The target is region 4 of Sigma-70 from Bacillota.

Target sequence: MTGEERKAKVHWLMRYRIAENRIERMKAEQERWRQRATSITQRPTYFQYRGKSDQEKMTKEERRRNAMAPVIIRGGRGLSMEDIVAEIEALDHDIQDMVDRALQLRRDIGQAIKALADDREQLVLYYKYCDGLYLEEICVKMGYSYQHLCRIHNRALISLKMSNDE

Starting minibinder: SKELEEAKEQAERELKAFKKIQGWNVEALEKQAKEGKLTEEELKEKKKDVKNLIEGFEKNMKGIVKYVAKLLAE

Backbone model:
């Protein structure tokens, strides 16, 4: 098996972990947006009347309250509660799409792993590429030396038949 | 009038967004309680606080719409 062929198989197997890592990053970003949403709901919302003639009809106390109230600036930096909600909902849809893709990738990769004749080869690939364990962790779980595990891993890659995905 | 209807529509959109955000905050509180970080008593009190925030915000939005209506009638 060539070095390029090995890299292709490793990349193909890594697709599930890459998708899971992306889901984790999107969920972390969504959490940051939820924190921004909470922060904006804790700020006072004040009505600013825009009409100059209508401001002339306001009492002294009404004008004083408006002048003393915080102004929410909605320029190129500021976002409304609606904008923040829209971003959170868009991330929710993107996360769901990636979850669906990750489930399909896991099925395809799992089928390729299950086609291996050697149960040890199957287990090593499943631990590494589905569960996301490092080789050292797999050594502990299976009771193998690192060198022995690497041989099983390499043998599994040689035997692996990649499926053609959509 | 168009201005009054626009104010009502904006107030409704702001209230809807506020409620969604507070709904997510309630979800976070419930998760903390499942994790043992809040007692059931603490969860109940914090949910009451969220309810009061929503009611206060709704009253504020209704007050703004009433204020706009008063100004336009003058």
């Amino acid at each position: 098996m060539t070095g390029e062929e090995r890299k292709a198989k490793v990349h193909w197997l890594m697709r599930y972990r890459i998708a899971e890592n992306r889901i984790e990053r999107m969920k972390a970003e969504q959490e940051r947006w939820r924190q921004r949403a909470t922060s904006i709901t804790q700020r006072p919302t004040y009505f600013q009347y825009r009409g100059k003639s209508d401001q002339e009809k306001m009492t002294k106390e009404e004008r004083r309250r408006n002048a003393m109230a915080p102004v929410i600036i909605r320029g190129g930096r500021g976002l409304s509660m609606e904008d923040i909600v829209a971003e959170i909902e868009a991330l929710d849809h993107d996360i769901q799409d990636m979850v669906d893709r990750a489930l399909q990738l896991r099925r395809d990769i799992g089928q390729a792993i299950k086609a291996l004749a050697d149960d040890r080869e199957q287990l090593v690939l499943y631990y590494k590429y589905c569960d996301g364990l490092y080789l050292e962790e797999i050594c502990v779980k299976m009771g193998y030396s690192y060198q022995h595990l690497c041989r099983i891993h390499n043998r599994a890659l040689i035997s692996l038949k990649m499926s053609n995905d959509e | 009038s168009k201005e009054l209807e626009e104010a009502k529509e904006q107030a409704e959109r702001e209230l809807k967004a506020f409620k969604k955000i507070q709904g997510w905050n309630v979800e976070a509180l419930e998760k903390q309680a499942k994790e043992g970080k809040l007692t059931e008593e603490e969860l109940k009190e914090k949910k009451k606080d969220v309810k009061n925030l929503i009611e206060g915000f709704e009253k504020n939005m209704k007050g703004i719409v009433k204020y706009v209506a008063k100004l336009l009638a003058e």

All structures and outcomes here are computed predictions, and none comes from an experiment.

## Variant 1

What does A17Q/W24E do in the binder's first helix?

Result: Computed binding goes down sharply. In the starting design, Ala17 rests on the target's Met81, and Trp24 covers its Arg34, Val85 and Ile88. The variant cannot be placed reliably, perhaps because polar side chains suit this largely hydrophobic patch poorly.

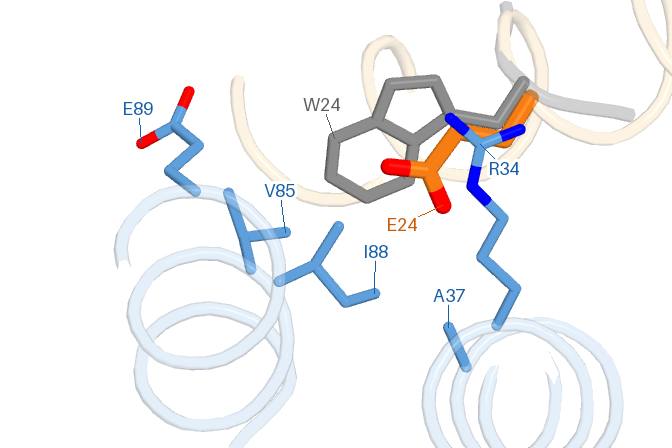
W24E laid onto the earlier pose near the target's Arg34, Val85 and Ile88, with the old side chain gray, the new one orange and target residues blue. In every panel, a dashed line is a polar contact in that particular model; the text follows the consensus of the predictions, so the two can differ.

## Variant 2

How does R13S/I21Y fare in the same helix?

Result: It is predicted to bind more weakly than the starting design. Ser13 swaps arginine's salt bridge with the target's Glu82 for a hydrogen bond. Tyr21 hydrogen-bonds to the target's Thr38 and Arg34 backbone but loses isoleucine's contacts with Thr41 and Val85. The new bonds apparently do not repay the losses.

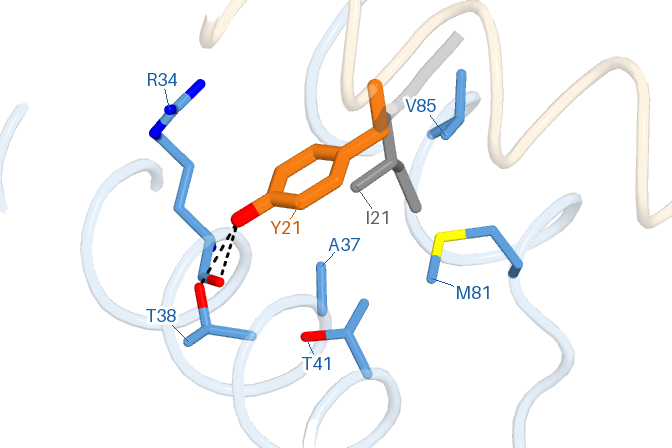
I21Y among the target's Arg34, Ala37, Thr38, Thr41, Met81 and Val85.

## Variant 3

What follows from Q22Y/N25S, also in the first helix?

Result: The variant ranks far worse. Gln22 only grazes the target's Thr41, while Asn25 hydrogen-bonds to its Thr38. Serine may be too short for that bond, or tyrosine too bulky, but no dependable pose emerges to tell.

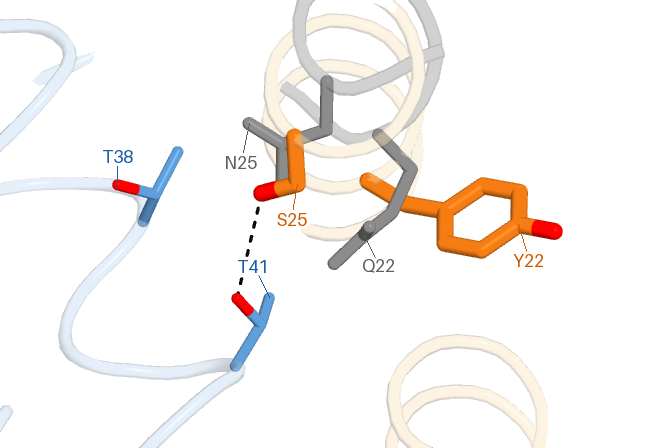
Q22Y/N25S beside the target's Thr38 and Thr41.

## Variant 4

What happens with F18P/E74R, in the first helix and at the binder's tail?

Result: By the model, binding is much less likely, and the pose is unresolved. Phe18 lies against the target's Thr41 and Met81, whereas Glu74 has no lasting partner. Proline is the likelier cause, since it removes the ring and disrupts helical hydrogen bonding.

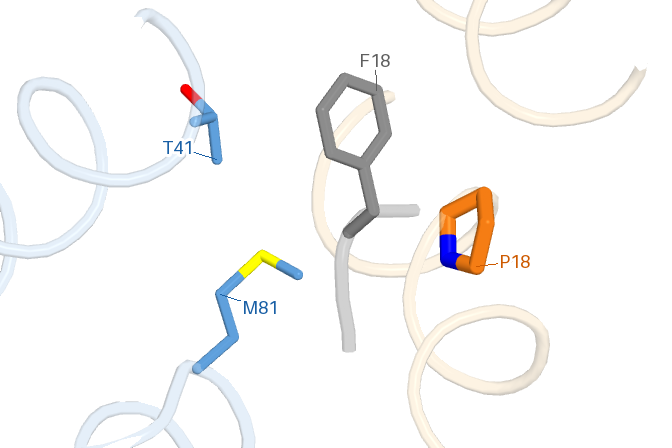
F18P laid onto the earlier pose by the target's Thr41 and Met81.

## Variant 5

How do the neighbouring replacements I21L/Q22R compare with the starting design?

Result: Computed binding goes down. Leu21 keeps the target's Ala37 and Met81 but loses Thr41 and Val85, and Arg22 merely brushes Ala37 and Thr38. As with Tyr21, the binder's Asn25 loses its bond to the target's Thr38. Isoleucine's shape may matter as well as its hydrophobicity.

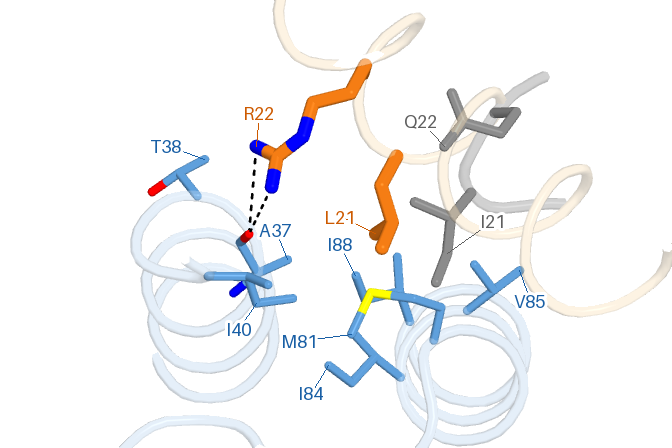
I21L/Q22R near the target's Ala37, Thr38, Met81 and Val85.

## Variant 6

What comes of replacing two first-helix glutamates in E14I/E27Y?

Result: The ranking hardly moves, and the starting design is kept. Glu14 touches the target's Met81 but sits near the like-charged Glu82, while Ile14 meets the target's Val71 instead. Tyr27 gives up a salt bridge to the target's Arg34. These effects may cancel, or each may be small.

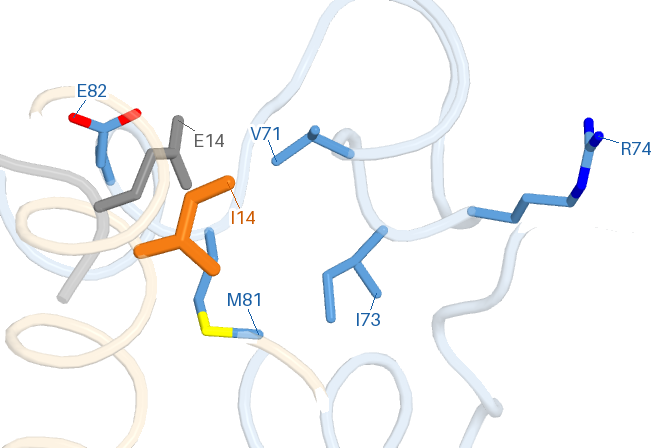
E14I with the target's Val71, Met81 and Glu82.

## Variant 7

And if K20E/Q22E adds two glutamates to that helix?

Result: Much weaker binding is predicted, with no trustworthy pose. Lys20 lies along the target's Val85 and forms a salt bridge with its Glu89. Reversing that charge probably brings repulsion, though Glu22, replacing a glutamine at the edge of the target's Thr41, may contribute.

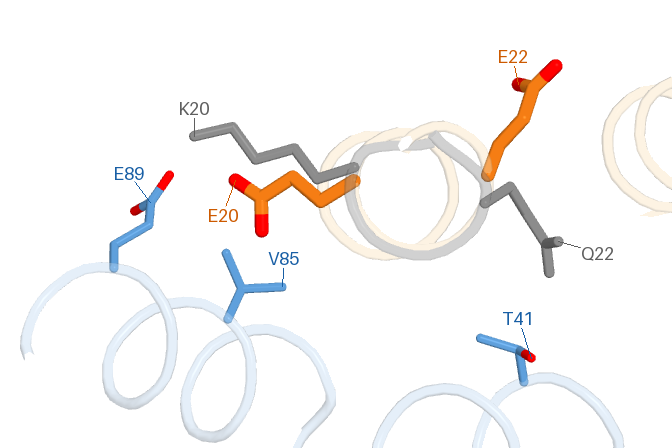
K20E/Q22E laid onto the earlier pose near the target's Thr41, Val85 and Glu89.

## Variant 8

Where does F18I/K20Q leave the design?

Result: It ranks far worse, and its placement is uncertain. Isoleucine lacks the broad ring that Phe18 sets against the target's Thr41 and Met81, and neutral Gln20 cannot form a salt bridge with its Glu89. Either loss could be responsible.

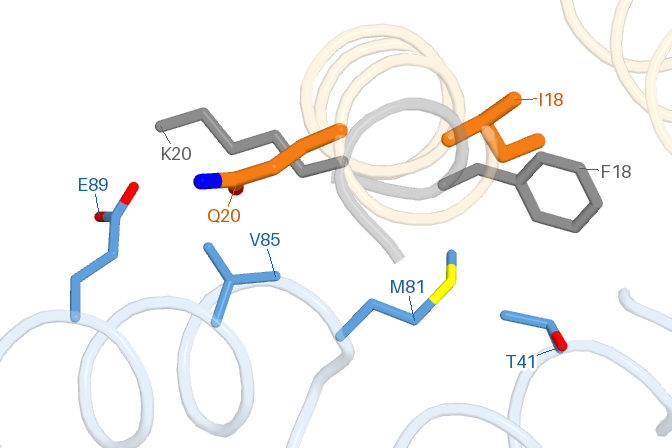
F18I/K20Q laid onto the earlier pose by the target's Thr41, Met81, Val85 and Glu89.

## Variant 9

What does F57L/L71M do in the binder's second helix?

Result: The variant is less likely to bind, by the model. The pose shifts, and Leu57 meets the target's Ile73 where Phe57 met Met81. Met71 loses leucine's contact with the target's Tyr49. Both replacements stay hydrophobic, yet neither preserves the old fit.

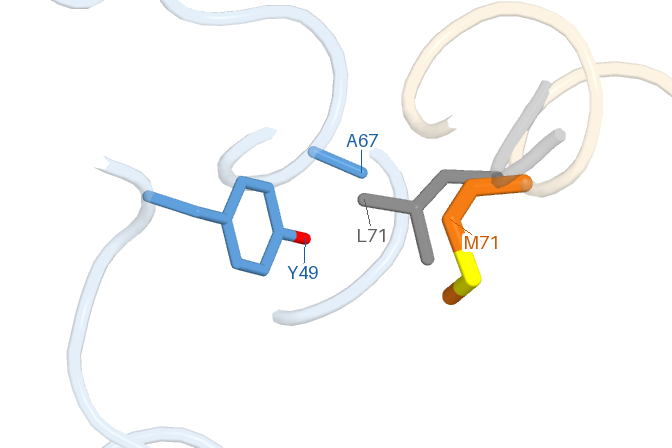
L71M near the target's Tyr49 and Ala67, with the old binder laid onto the new pose.

## Variant 10

How does M61Q/L71F fare in that helix?

Result: It is predicted to bind more tightly and becomes the best design so far, so both replacements carry forward. The pose shifts, but neither Met61 nor Gln61 touches the target steadily, and Phe71 loses leucine's contact with the target's Tyr49. The contacts do not explain the gain.

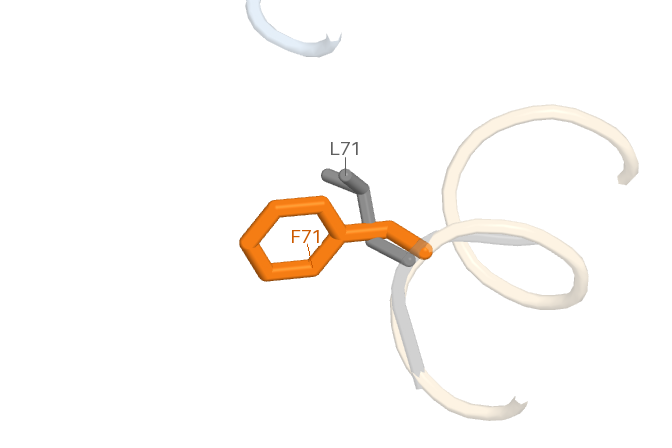
L71F with the old binder laid onto the new pose and no target residue close enough to draw.

## Variant 11

What happens when F57W/Y67L is added to the second helix?

Result: Computed binding falls below that of variant 10. Trp57 keeps phenylalanine's contact with the target's Met81, while Leu67 meets the target's Phe47 where Tyr67 now meets Tyr49. The pose shifts, costing the binder's Gln22 a hydrogen bond to the target's Thr41. The larger ring may be hard to accommodate.

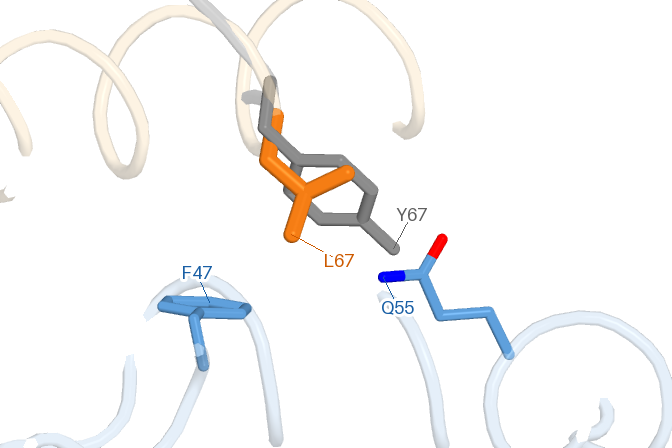
Y67L near the target's Phe47 and Gln55, with the old binder laid onto the new pose.

## Variant 12

What about E14D/F57H, with a replacement in each helix?

Result: It ranks better than variant 10 and is carried forward as the best design so far. Both positions still touch the target's Met81, and His57 also contacts and hydrogen-bonds to its Thr41. In the shifted pose, the binder's Ile21 trades the target's Thr41 for Arg34 and Ile84. A small polar ring plausibly suits a spot between a methionine and a hydroxyl, though Asp14 may share the credit.

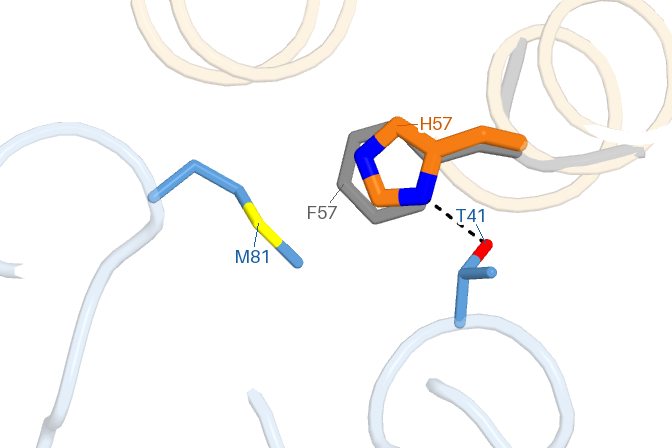
F57H by the target's Thr41 and Met81, with the old binder laid onto the new pose.

## Variant 13

What is the effect of L53V/I64V, which shortens two second-helix side chains?

Result: Computed binding is about the same, so variant 12 stays. Val53 keeps the target's Thr38 but loses Gln42, and position 64 moves from the target's Thr45 to Pro70. These sites seem to tolerate smaller hydrophobic residues, perhaps helped by a new hydrogen bond from the binder's Gln22 to the target's Thr38.

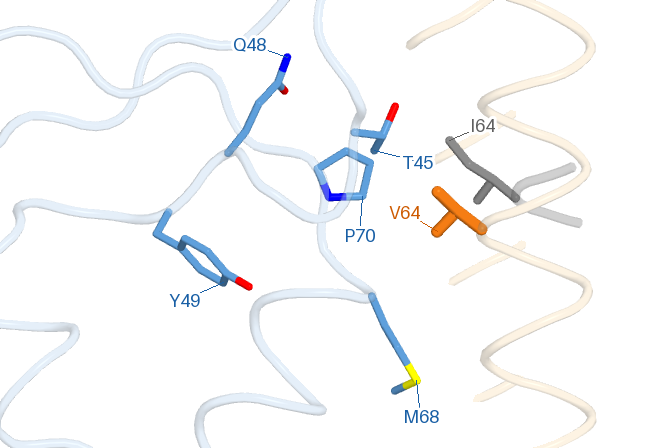
I64V near the target's Thr45 and Pro70.

## Variant 14

How does I21Q/H57T, spanning both helices, compare?

Result: Binding becomes far less likely by the model, which finds no reliable arrangement. Ile21 nestles among the target's Arg34, Ala37, Met81, Ile84 and Val85, a mostly nonpolar setting that probably disfavors glutamine. Thr57 may also be too short to span the target's Thr41 and Met81 as histidine does.

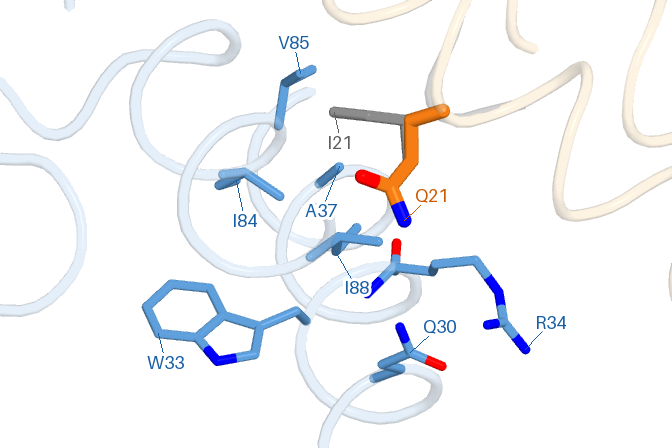
I21Q laid onto the earlier pose among the target's Arg34, Ala37, Ile84 and Val85.

## Variant 15

What does D14F/W24R bring to the first helix?

Result: The prediction is weaker binding than for variant 12. Phe14 reaches beyond the target's Met81 to Ile40, Gln42 and Ile73. Arg24 forms a salt bridge with the target's Asp92 but abandons tryptophan's cover of Val85, Ile88 and Glu89. The pose shifts, and the binder's Phe18 leaves the target's Ala37 and Thr41. The displaced contacts seem worth more than the new ones.

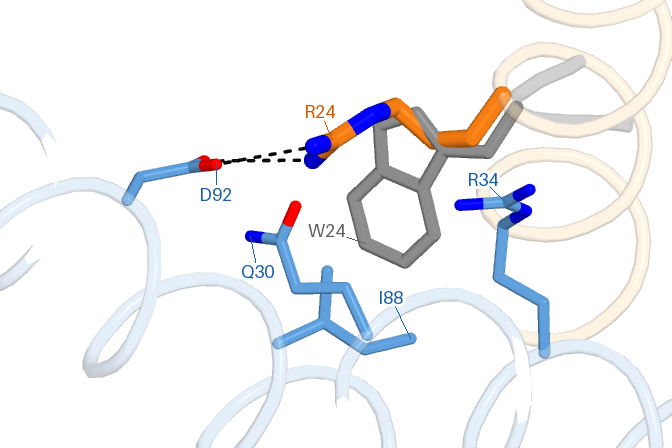
W24R near the target's Ile88 and Asp92, with the old binder laid onto the new pose.

## Variant 16

What follows from R13K/E74K, in the first helix and the tail?

Result: The variant ranks about level with variant 12, which is retained. Lys13 only skims the target's Glu82, losing arginine's salt bridge, and position 74 remains without a steady partner. As the pose shifts, the binder's Gln10 hydrogen-bonds to that glutamate, which may compensate.

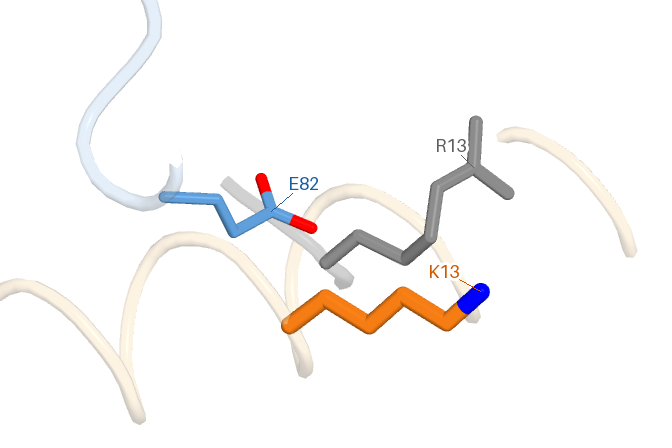
R13K beside the target's Glu82.

## Variant 17

What happens when Q61F/Y67F puts two phenylalanines in the second helix?

Result: Computed binding drops steeply. Neither old residue contacts the target steadily in variant 12, nor does Phe61, while Phe67 reaches the target's Ala67. The pose shifts, and the binder's Phe18 loses the target's Ala37. These changes do not readily explain so large a fall.

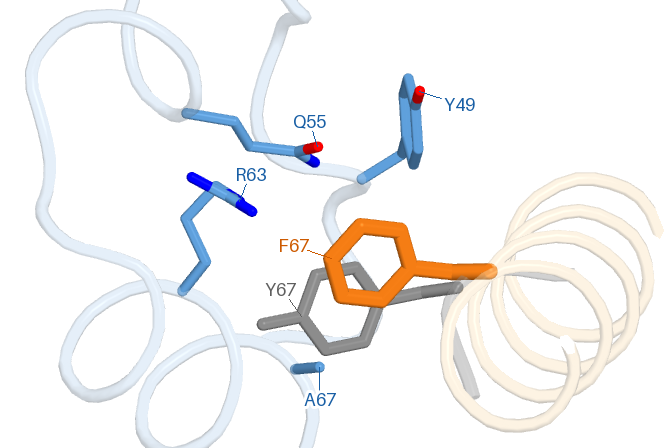
Y67F near the target's Tyr49 and Ala67, with the old binder laid onto the new pose.

## Variant 18

How does A17E/L53M, with one replacement per helix, turn out?

Result: It is predicted to bind much more weakly, and no clear pose is found. Ala17 sits against the target's Met81 and Glu82, where glutamate could bring crowding and repulsion. Met53 replaces a leucine touching the target's Thr38 and Gln42 and looks milder, but its effect cannot be separated.

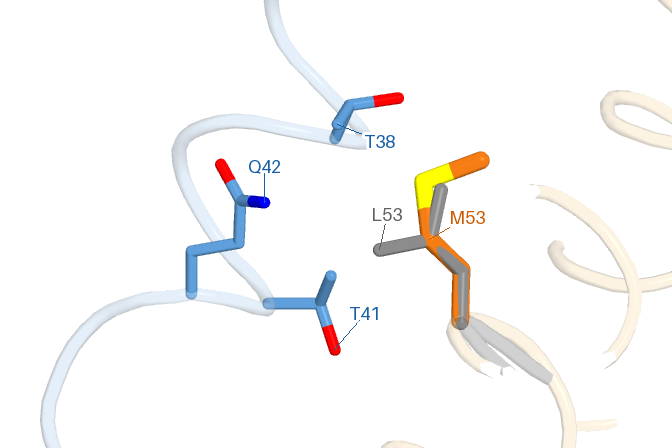
L53M laid onto the earlier pose by the target's Thr38, Thr41 and Gln42.

## Variant 19

What comes of R13E/F71L, which restores the starting residue at position 71?

Result: The variant ranks worse than variant 12. Glu13 replaces the salt bridge to the target's Glu82 with a like-charge encounter, a plausible penalty. Unlike Phe71, Leu71 touches the target, at Arg63 and Arg64, and its backbone hydrogen-bonds to Lys60. Meanwhile the binder's Ile21 loses the target's Met81.

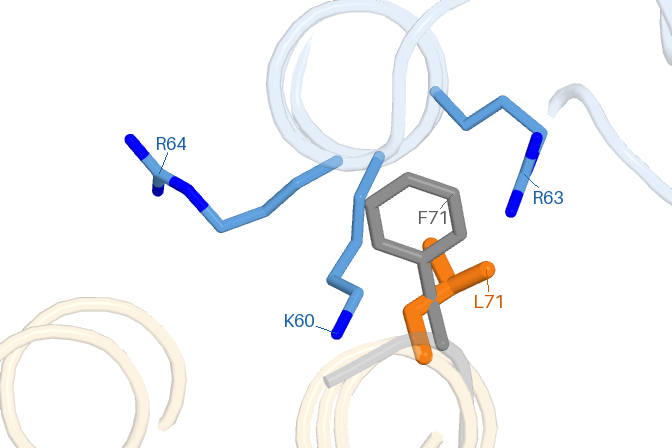
F71L near the target's Lys60, Arg63 and Arg64, with the old binder laid onto the new pose.

## What this target wants

The best design overall is variant 12, carrying E14D/F57H/M61Q/L71F. It ranks far better than the start, and its interface is predicted with confidence.

Final sequence: SKELEEAKEQAERDLKAFKKIQGWNVEALEKQAKEGKLTEEELKEKKKDVKNLIEGHEKNQKGIVKYVAKFLAE

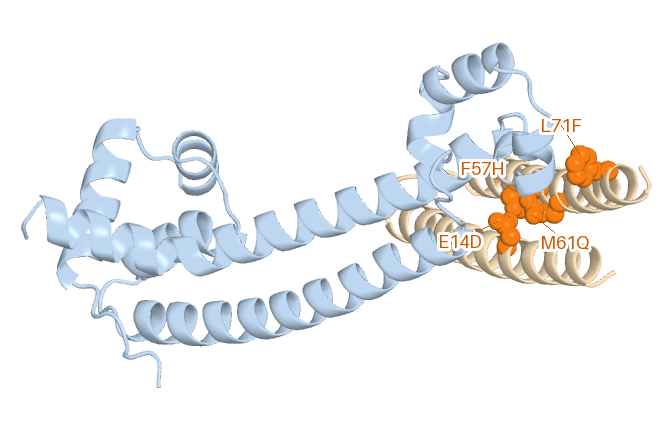
The final complex, with the target pale blue, the binder pale orange and side chains that differ from the start as orange spheres.

Every replacement was tested in a pair, so preferences at single positions are inferences. The predictions favor a hydrophobic face on the binder's first helix, with small Ala17, aromatic Phe18, branched Ile21 and broad Trp24 covering the target's Ala37, Thr41, Met81, Ile84, Val85 and Ile88. Around it, they favor positive residues at binder positions 13 and 20, facing the target's Glu82 and Glu89, and Asn25 to hydrogen-bond with the target's Arg34.

On the second helix, they favor His57 against the target's Thr41 and Met81, tested together with Asp14 on the first. Modest hydrophobic side chains at binder positions 53 and 64 suit the stretch from the target's Thr38 to Thr45. The binder's Gln61 and Phe71 are favored as a pair, for reasons the contacts do not reveal.

The predictions argue against acidic residues at binder positions 13, 17 and 20, proline within the first helix, and polar replacements in the hydrophobic face. Even conservative replacements at positions 18 and 21 appear only in variants that rank worse, and new contacts elsewhere do not appear to make up for disturbing this face.